The binder, a nanobody, covers a patch of strands and loops on an OB-fold nucleic acid binding protein (tRNA/helicase type) from Methanobacterium. The patch combines exposed hydrophobic side chains, several acidic residues and a stretch near the C terminus. All structures and binding effects described here come from computation, not measurement.

Target sequence: MVRRIQNNKNQGWEEVKDPEDSIWRPEAIGDEISGIYLCKETDVGIYHSNKYTLETDNGEVDVFGSAVLDKKFDDIPIGYEVKIIYQGEKPSKPPKKPFKLFQVFKRSVNPD

Starting nanobody: QVQLVESGGGVVQAGGSLRLSCAASGSISGIKVMAWYRQAPGNVRRLVAAISTRRRMTNYEDSVRGRFTISRDNAENTVSLQMNSLKPEDTAIYYCNVVFRDRDTGELEQSWGQGTQVTVSS

Numbering is sequential along each chain and follows no antibody scheme. Each variant is built on and compared with the reference, the best design up to that point.

## Variant 1

R54V/V99I scores above the starting design and becomes the reference. In CDR2, V54 gives up arginine's salt bridge to target E60 and lies against target L38 and C39. In CDR3, V99 only grazes target I36 and V109, whereas the longer I99 packs against both and reaches G79. Framework Y37 and R45 gain hydrogen bonds to target S108 and N110, respectively. Better hydrophobic packing is a plausible cause, though neither mutation is tested alone.

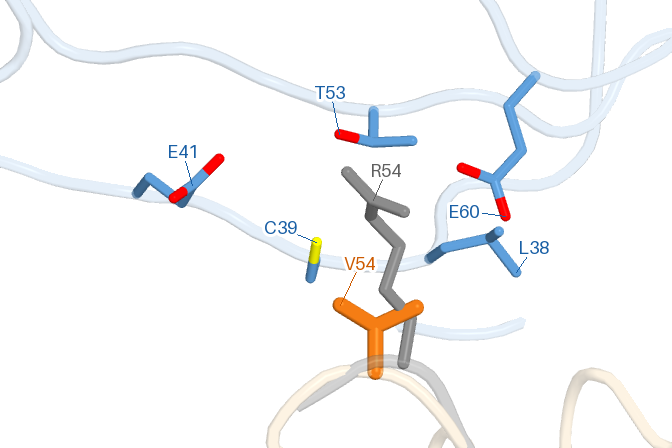
R54V beside target L38, C39, E41, T53 and E60, with the old side chain gray, the new one orange and target residues blue. Here and below, any dashes link polar atoms that lie close in one sampled model; the discussion ignores those that don't recur across predictions.

## Variant 2

S52W/Q110R is a far poorer predicted binder and is discarded. In the reference, S52 of CDR2 hydrogen-bonds to the backbone of target L38, and Q110 of CDR3 to that of target V109. The variant cannot be placed reliably, so its contacts are unknown. Tryptophan may be too large for the space serine occupies.

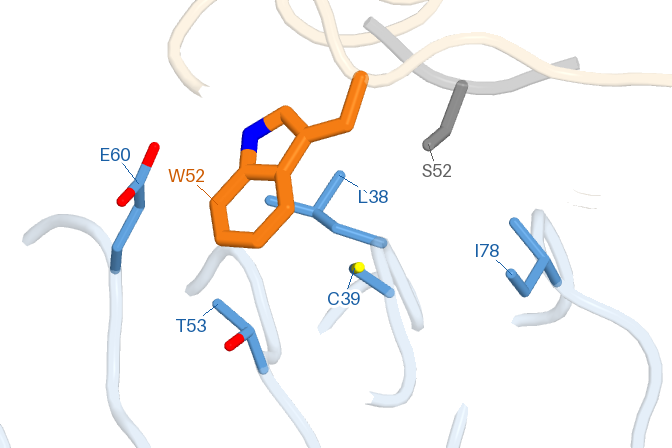
S52W with target L38, C39, T53, E60 and I78.

## Variant 3

S52T/V54R ranks worse, so the reference stands. T52 touches target L38 and I78 but loses the backbone hydrogen bond, despite keeping a hydroxyl. R54 recovers the salt bridge to target E60 while leaving L38 and C39, and I99 loses target G79. The ion pair apparently fails to offset these losses.

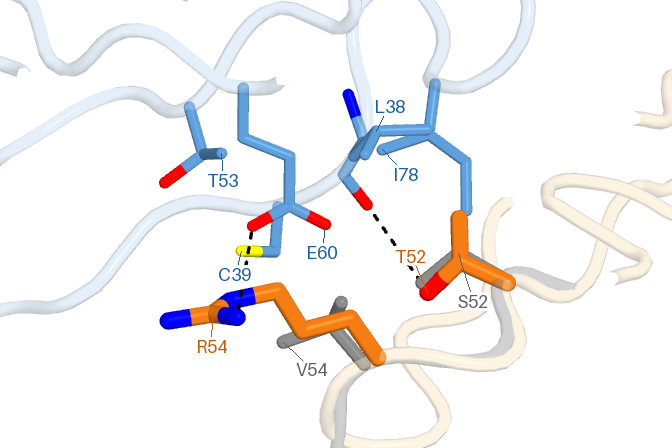
V54R and S52T near target L38, C39, T53, E60 and I78.

## Variant 4

M57L/I99T is predicted to diminish binding sharply and is not kept. M57 in CDR2 spans target C39, K40 and I78, while L57 meets only C39. The smaller, polar T99 retains target I36 but loses G79 and V109, probably a poor trade on this hydrophobic surface. The hydrogen bonds from binder Y37 and Q110 also disappear.

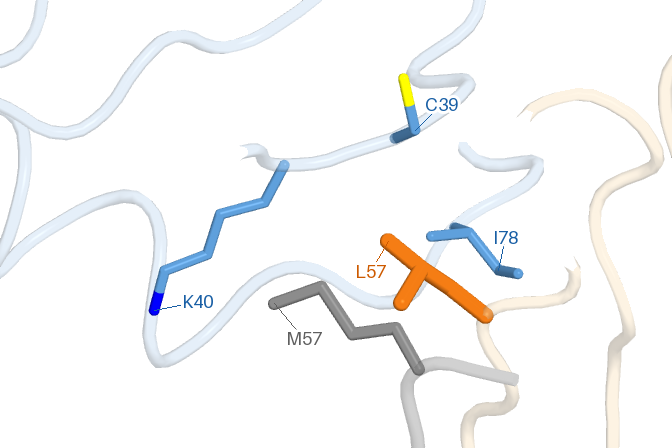
M57L alongside target C39, K40 and I78.

## Variant 5

M57A/D102L is a better predicted binder, and both mutations are carried forward. A57 keeps only target C39, and CDR3 position 102 makes no stable contact as either residue, so the contacts do not explain the gain. Methionine's reach to target K40 and I78 seems dispensable, which casts suspicion on T99 in variant 4.

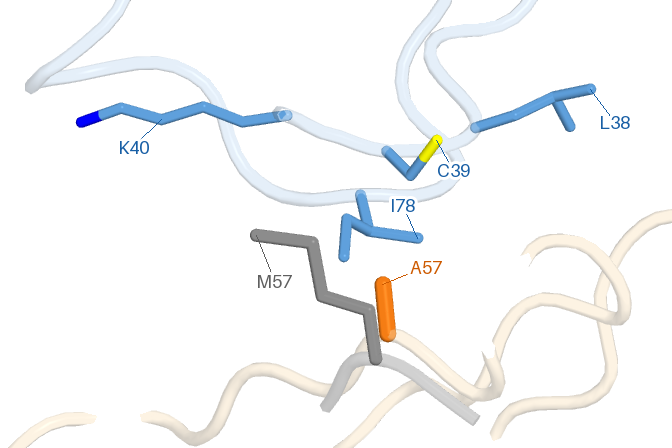
M57A with target L38, C39, K40 and I78.

## Variant 6

K32L/N59E scores far below the reference and is dropped. In CDR1, L32 still touches target E55 but cannot form lysine's salt bridge. In CDR2, E59 stays against target P77 and I78 but lacks the amide that donates a hydrogen bond to the I78 backbone. The bond from Y37 to target S108 is lost too. Both mutations make the binder more negative, which may disfavor this acidic surface.

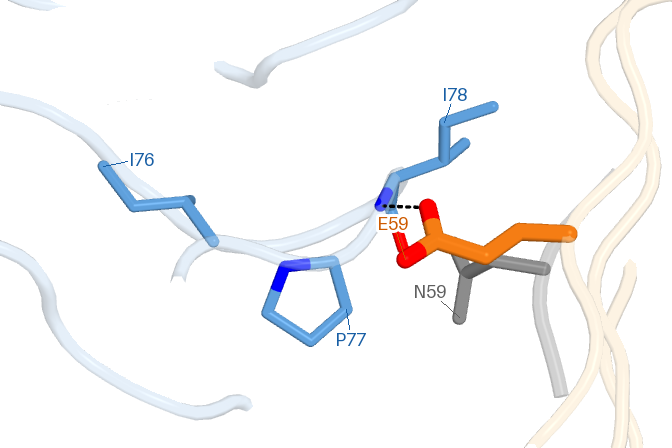
N59E next to target I76, P77 and I78.

## Variant 7

G30S/F100Y ranks about level with the reference, which is retained. Neither position 30 in CDR1 nor position 100 in CDR3 engages the target steadily before or after, consistent with the neutral result.

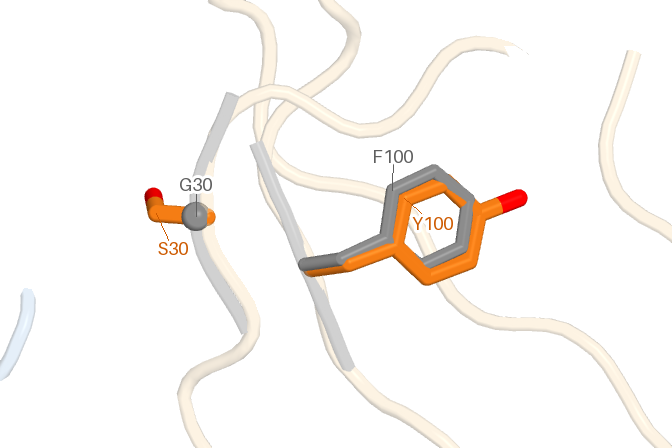
F100Y and G30S, with no target residue near enough to draw.

## Variant 8

K32A/A50S/I99M is much less likely to bind, by the model, and is set aside. No dependable pose emerges. The mutations remove the charge that pairs with target E55, put a hydroxyl where CDR2 meets target I78, and replace the branched side chain on target I36 and V109 with a flexible one. Any of these could contribute.

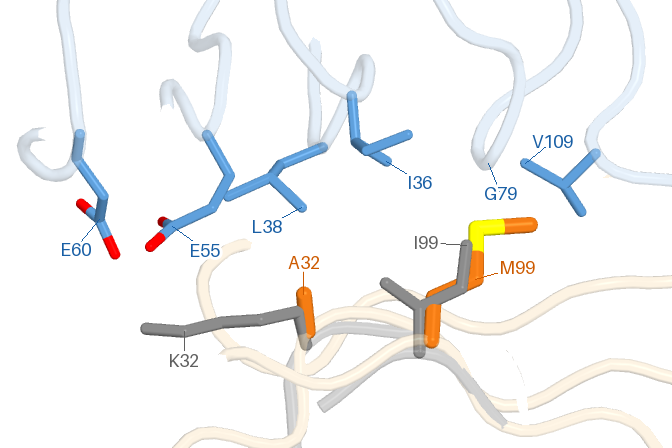
I99M and K32A, laid onto the earlier design's pose, with target I36, L38, E55, E60, G79 and V109.

## Variant 9

T53D/R55K/Q110N is predicted to boost binding and becomes the reference. The mutated residues offer little explanation. D53 in CDR2, replacing a threonine with no stable contact, brings a like charge near target E60. K55 rests on target C39 and E41 without arginine's salt bridge, and binder N110 loses glutamine's hydrogen bond to target V109. The benefit may be indirect, since K32 now contacts target L38 and pairs with E60 as well as E55.

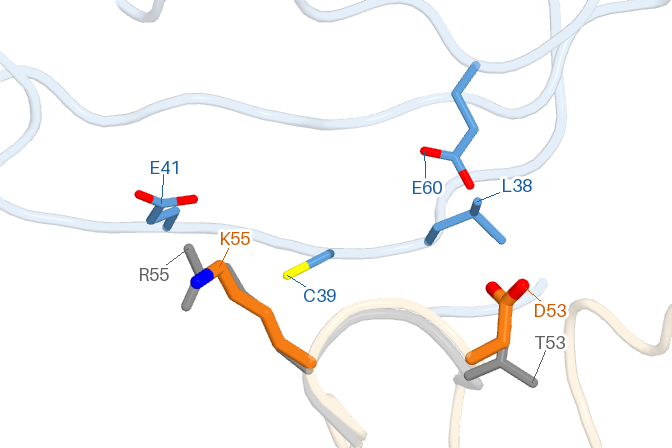
R55K and T53D near target L38, C39, E41 and E60.

## Variant 10

V33Q/T58K/N59I ranks far worse and is not adopted. In the reference, V33 of CDR1 sits on target G79, T58 brushes I78, and N59 lies against P77 and I78. The variant's placement is uncertain. A longer, polar glutamine may fit poorly against the glycine, but three simultaneous mutations leave the cause open.

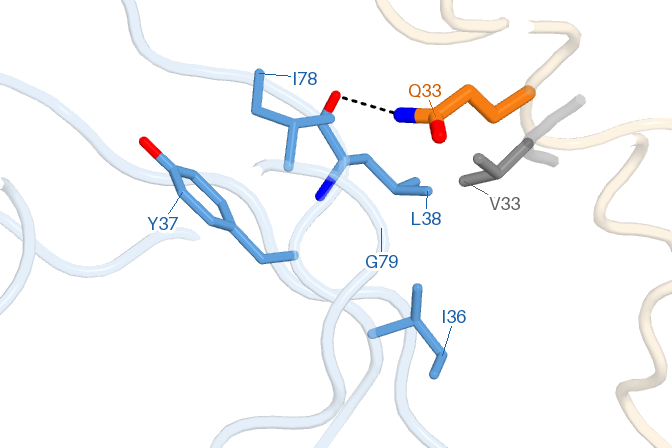
V33Q with target I36, Y37, L38, I78 and G79.

## Variant 11

With A50I/S52V/T58Y, the design scores far below the reference, which stays. I50 contacts target I78 as alanine does, and Y58 remains peripheral. V52 touches target L38 but has no hydroxyl to bond with its backbone. Binder K32, V33 and Y37 also lose contacts with target L38, G79 and S108, respectively, suggesting that the added bulk shifts the binder.

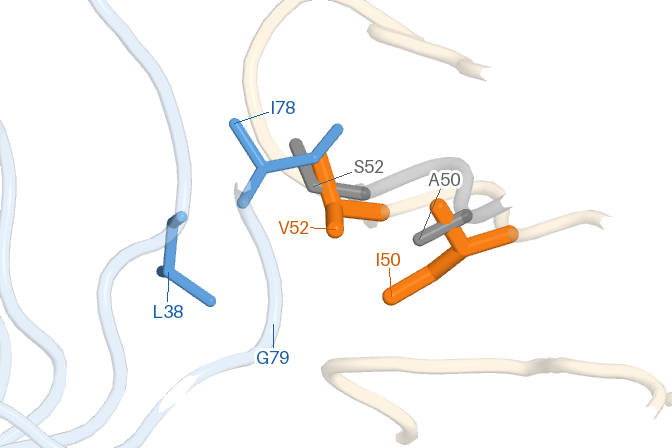
S52V and A50I beside target L38, I78 and G79.

## Variant 12

S52F/N97W is a much poorer predicted binder and is abandoned. Aromatic rings replace the serine bonded to target L38 and a CDR3 asparagine that only skims target V109. The model finds no convincing arrangement, and crowding at either site is possible.

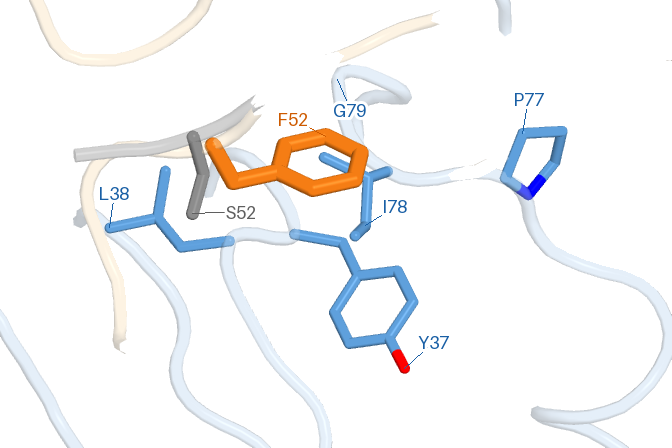
S52F, laid onto the earlier design's pose, with target Y37, L38, P77, I78 and G79.

## Variant 13

D53Y/N97S is less likely to bind, by the model, leaving the reference unchanged. Y53 removes the like charge near target E60 but makes no lasting contact, and S97 is as marginal as asparagine. K32 loses target L38 and E60, and Y37 loses S108, although V33, L47 and W112 gain packing. D53 may therefore help position K32, an idea no single mutation tests.

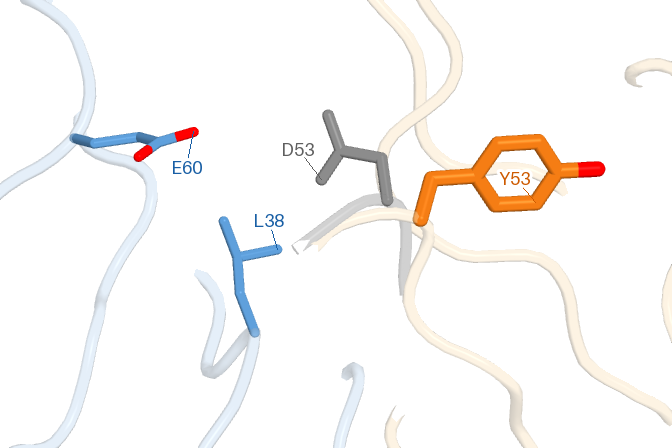
D53Y near target L38 and E60.

## Variant 14

V54R/K55G/N110Q is predicted to diminish binding greatly and is not retained. R54 trades packing on target L38 and C39 for a salt bridge to E60. G55 gives up target C39 and E41, while Q110 makes only glancing contacts. Y37 and W112 lose target S108 and V109, respectively. Stripping CDR2 of its contacts around C39 probably contributes.

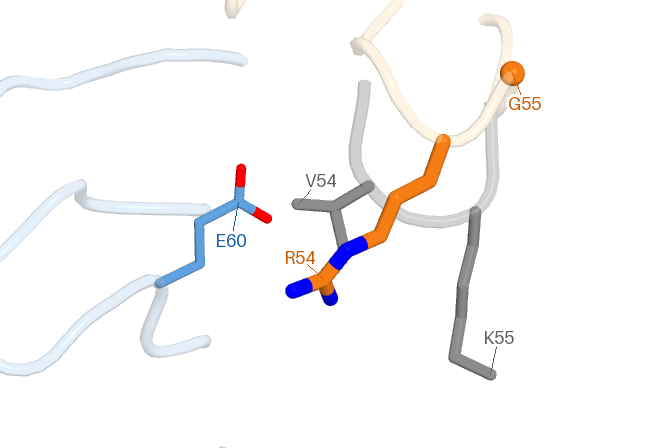
V54R and K55G with target E60, the old binder laid onto the new pose.

## Variant 15

S52L/V54K ranks far worse and is discarded. No reliable complex is obtained. Leucine cannot supply serine's hydrogen bond to target L38, and lysine puts a charge where valine covers target L38 and C39, so both are plausible liabilities.

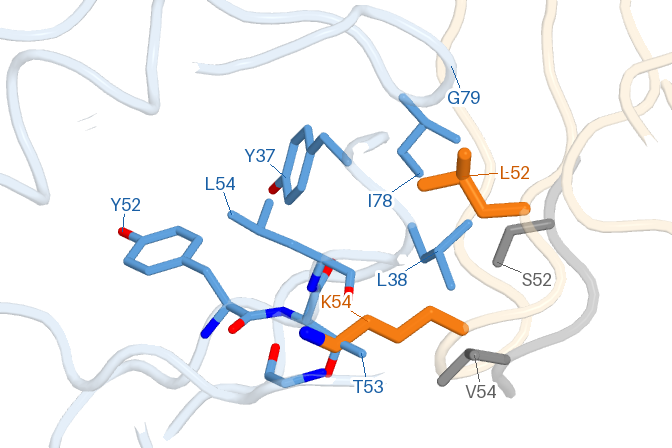
V54K and S52L, laid onto the earlier design's pose, with target Y37, L38, Y52, T53, L54, V61, I78 and G79.

## Variant 16

V54R/A57M scores below the reference and is not kept. Here R54 preserves packing on target L38 and C39, adds salt bridges to E41 and E60, and hydrogen-bonds to target T53. M57, like alanine, touches only C39. However, K32 loses target L38 and E60, and Y37 loses S108. Arginine's extra contacts may come at the expense of those elsewhere.

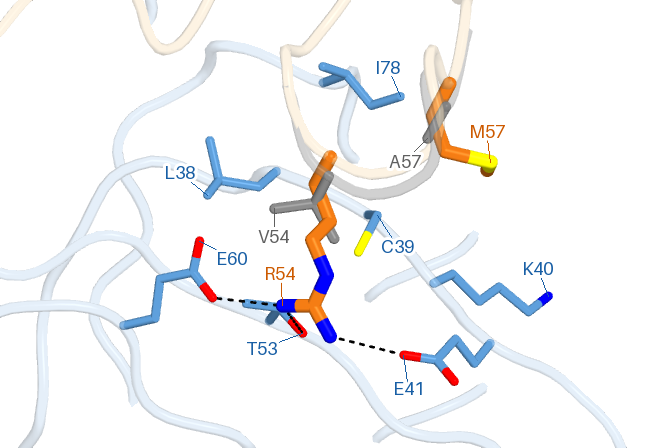
V54R and A57M with target L38, C39, K40, E41, T53, E60 and I78.

## Final design

Variant 9 is the best design overall. It carries T53D/R54V/R55K/M57A/V99I/D102L/Q110N, ranks far better than the start, and has a confidently predicted interface.

Final nanobody: QVQLVESGGGVVQAGGSLRLSCAASGSISGIKVMAWYRQAPGNVRRLVAAISDVKRATNYEDSVRGRFTISRDNAENTVSLQMNSLKPEDTAIYYCNVIFRLRDTGELENSWGQGTQVTVSS

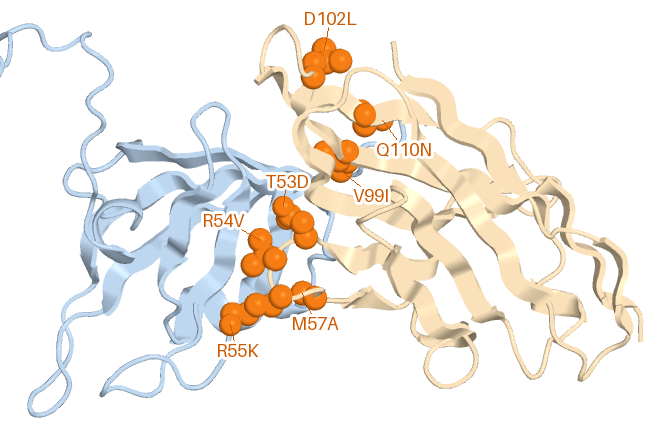
The whole final complex, with the target pale blue, the binder pale orange and side chains that differ from the start as orange spheres.

## What the predictions favor

Because every variant combines mutations, these preferences are inferred from patterns. On the target's hydrophobic residues, the predictions favor compact nonpolar side chains: V54 on L38 and C39, A57 on C39, A50 on I78, V33 on G79, and I99 across I36, G79 and V109. Serine is favored at binder position 52, where it bonds to the target L38 backbone; every variant replacing it ranks worse, even with threonine.

Positive charge is favored at K32, which pairs with target E55 and E60. R101, never varied, also pairs with E55 and bonds to the backbone of target T56 and D57. Binder N59 lies on target P77 and I78, and K55 on C39 and E41. Framework Y37, R45 and W112 hold the target's S108–N110 stretch, and loss of the Y37 hydrogen bond recurs among the poorer variants.

The predictions argue against added bulk at binder positions 50 and 52, removing the charge at 32, threonine or methionine at 99, and arginine or lysine at 54, even where arginine forms new salt bridges.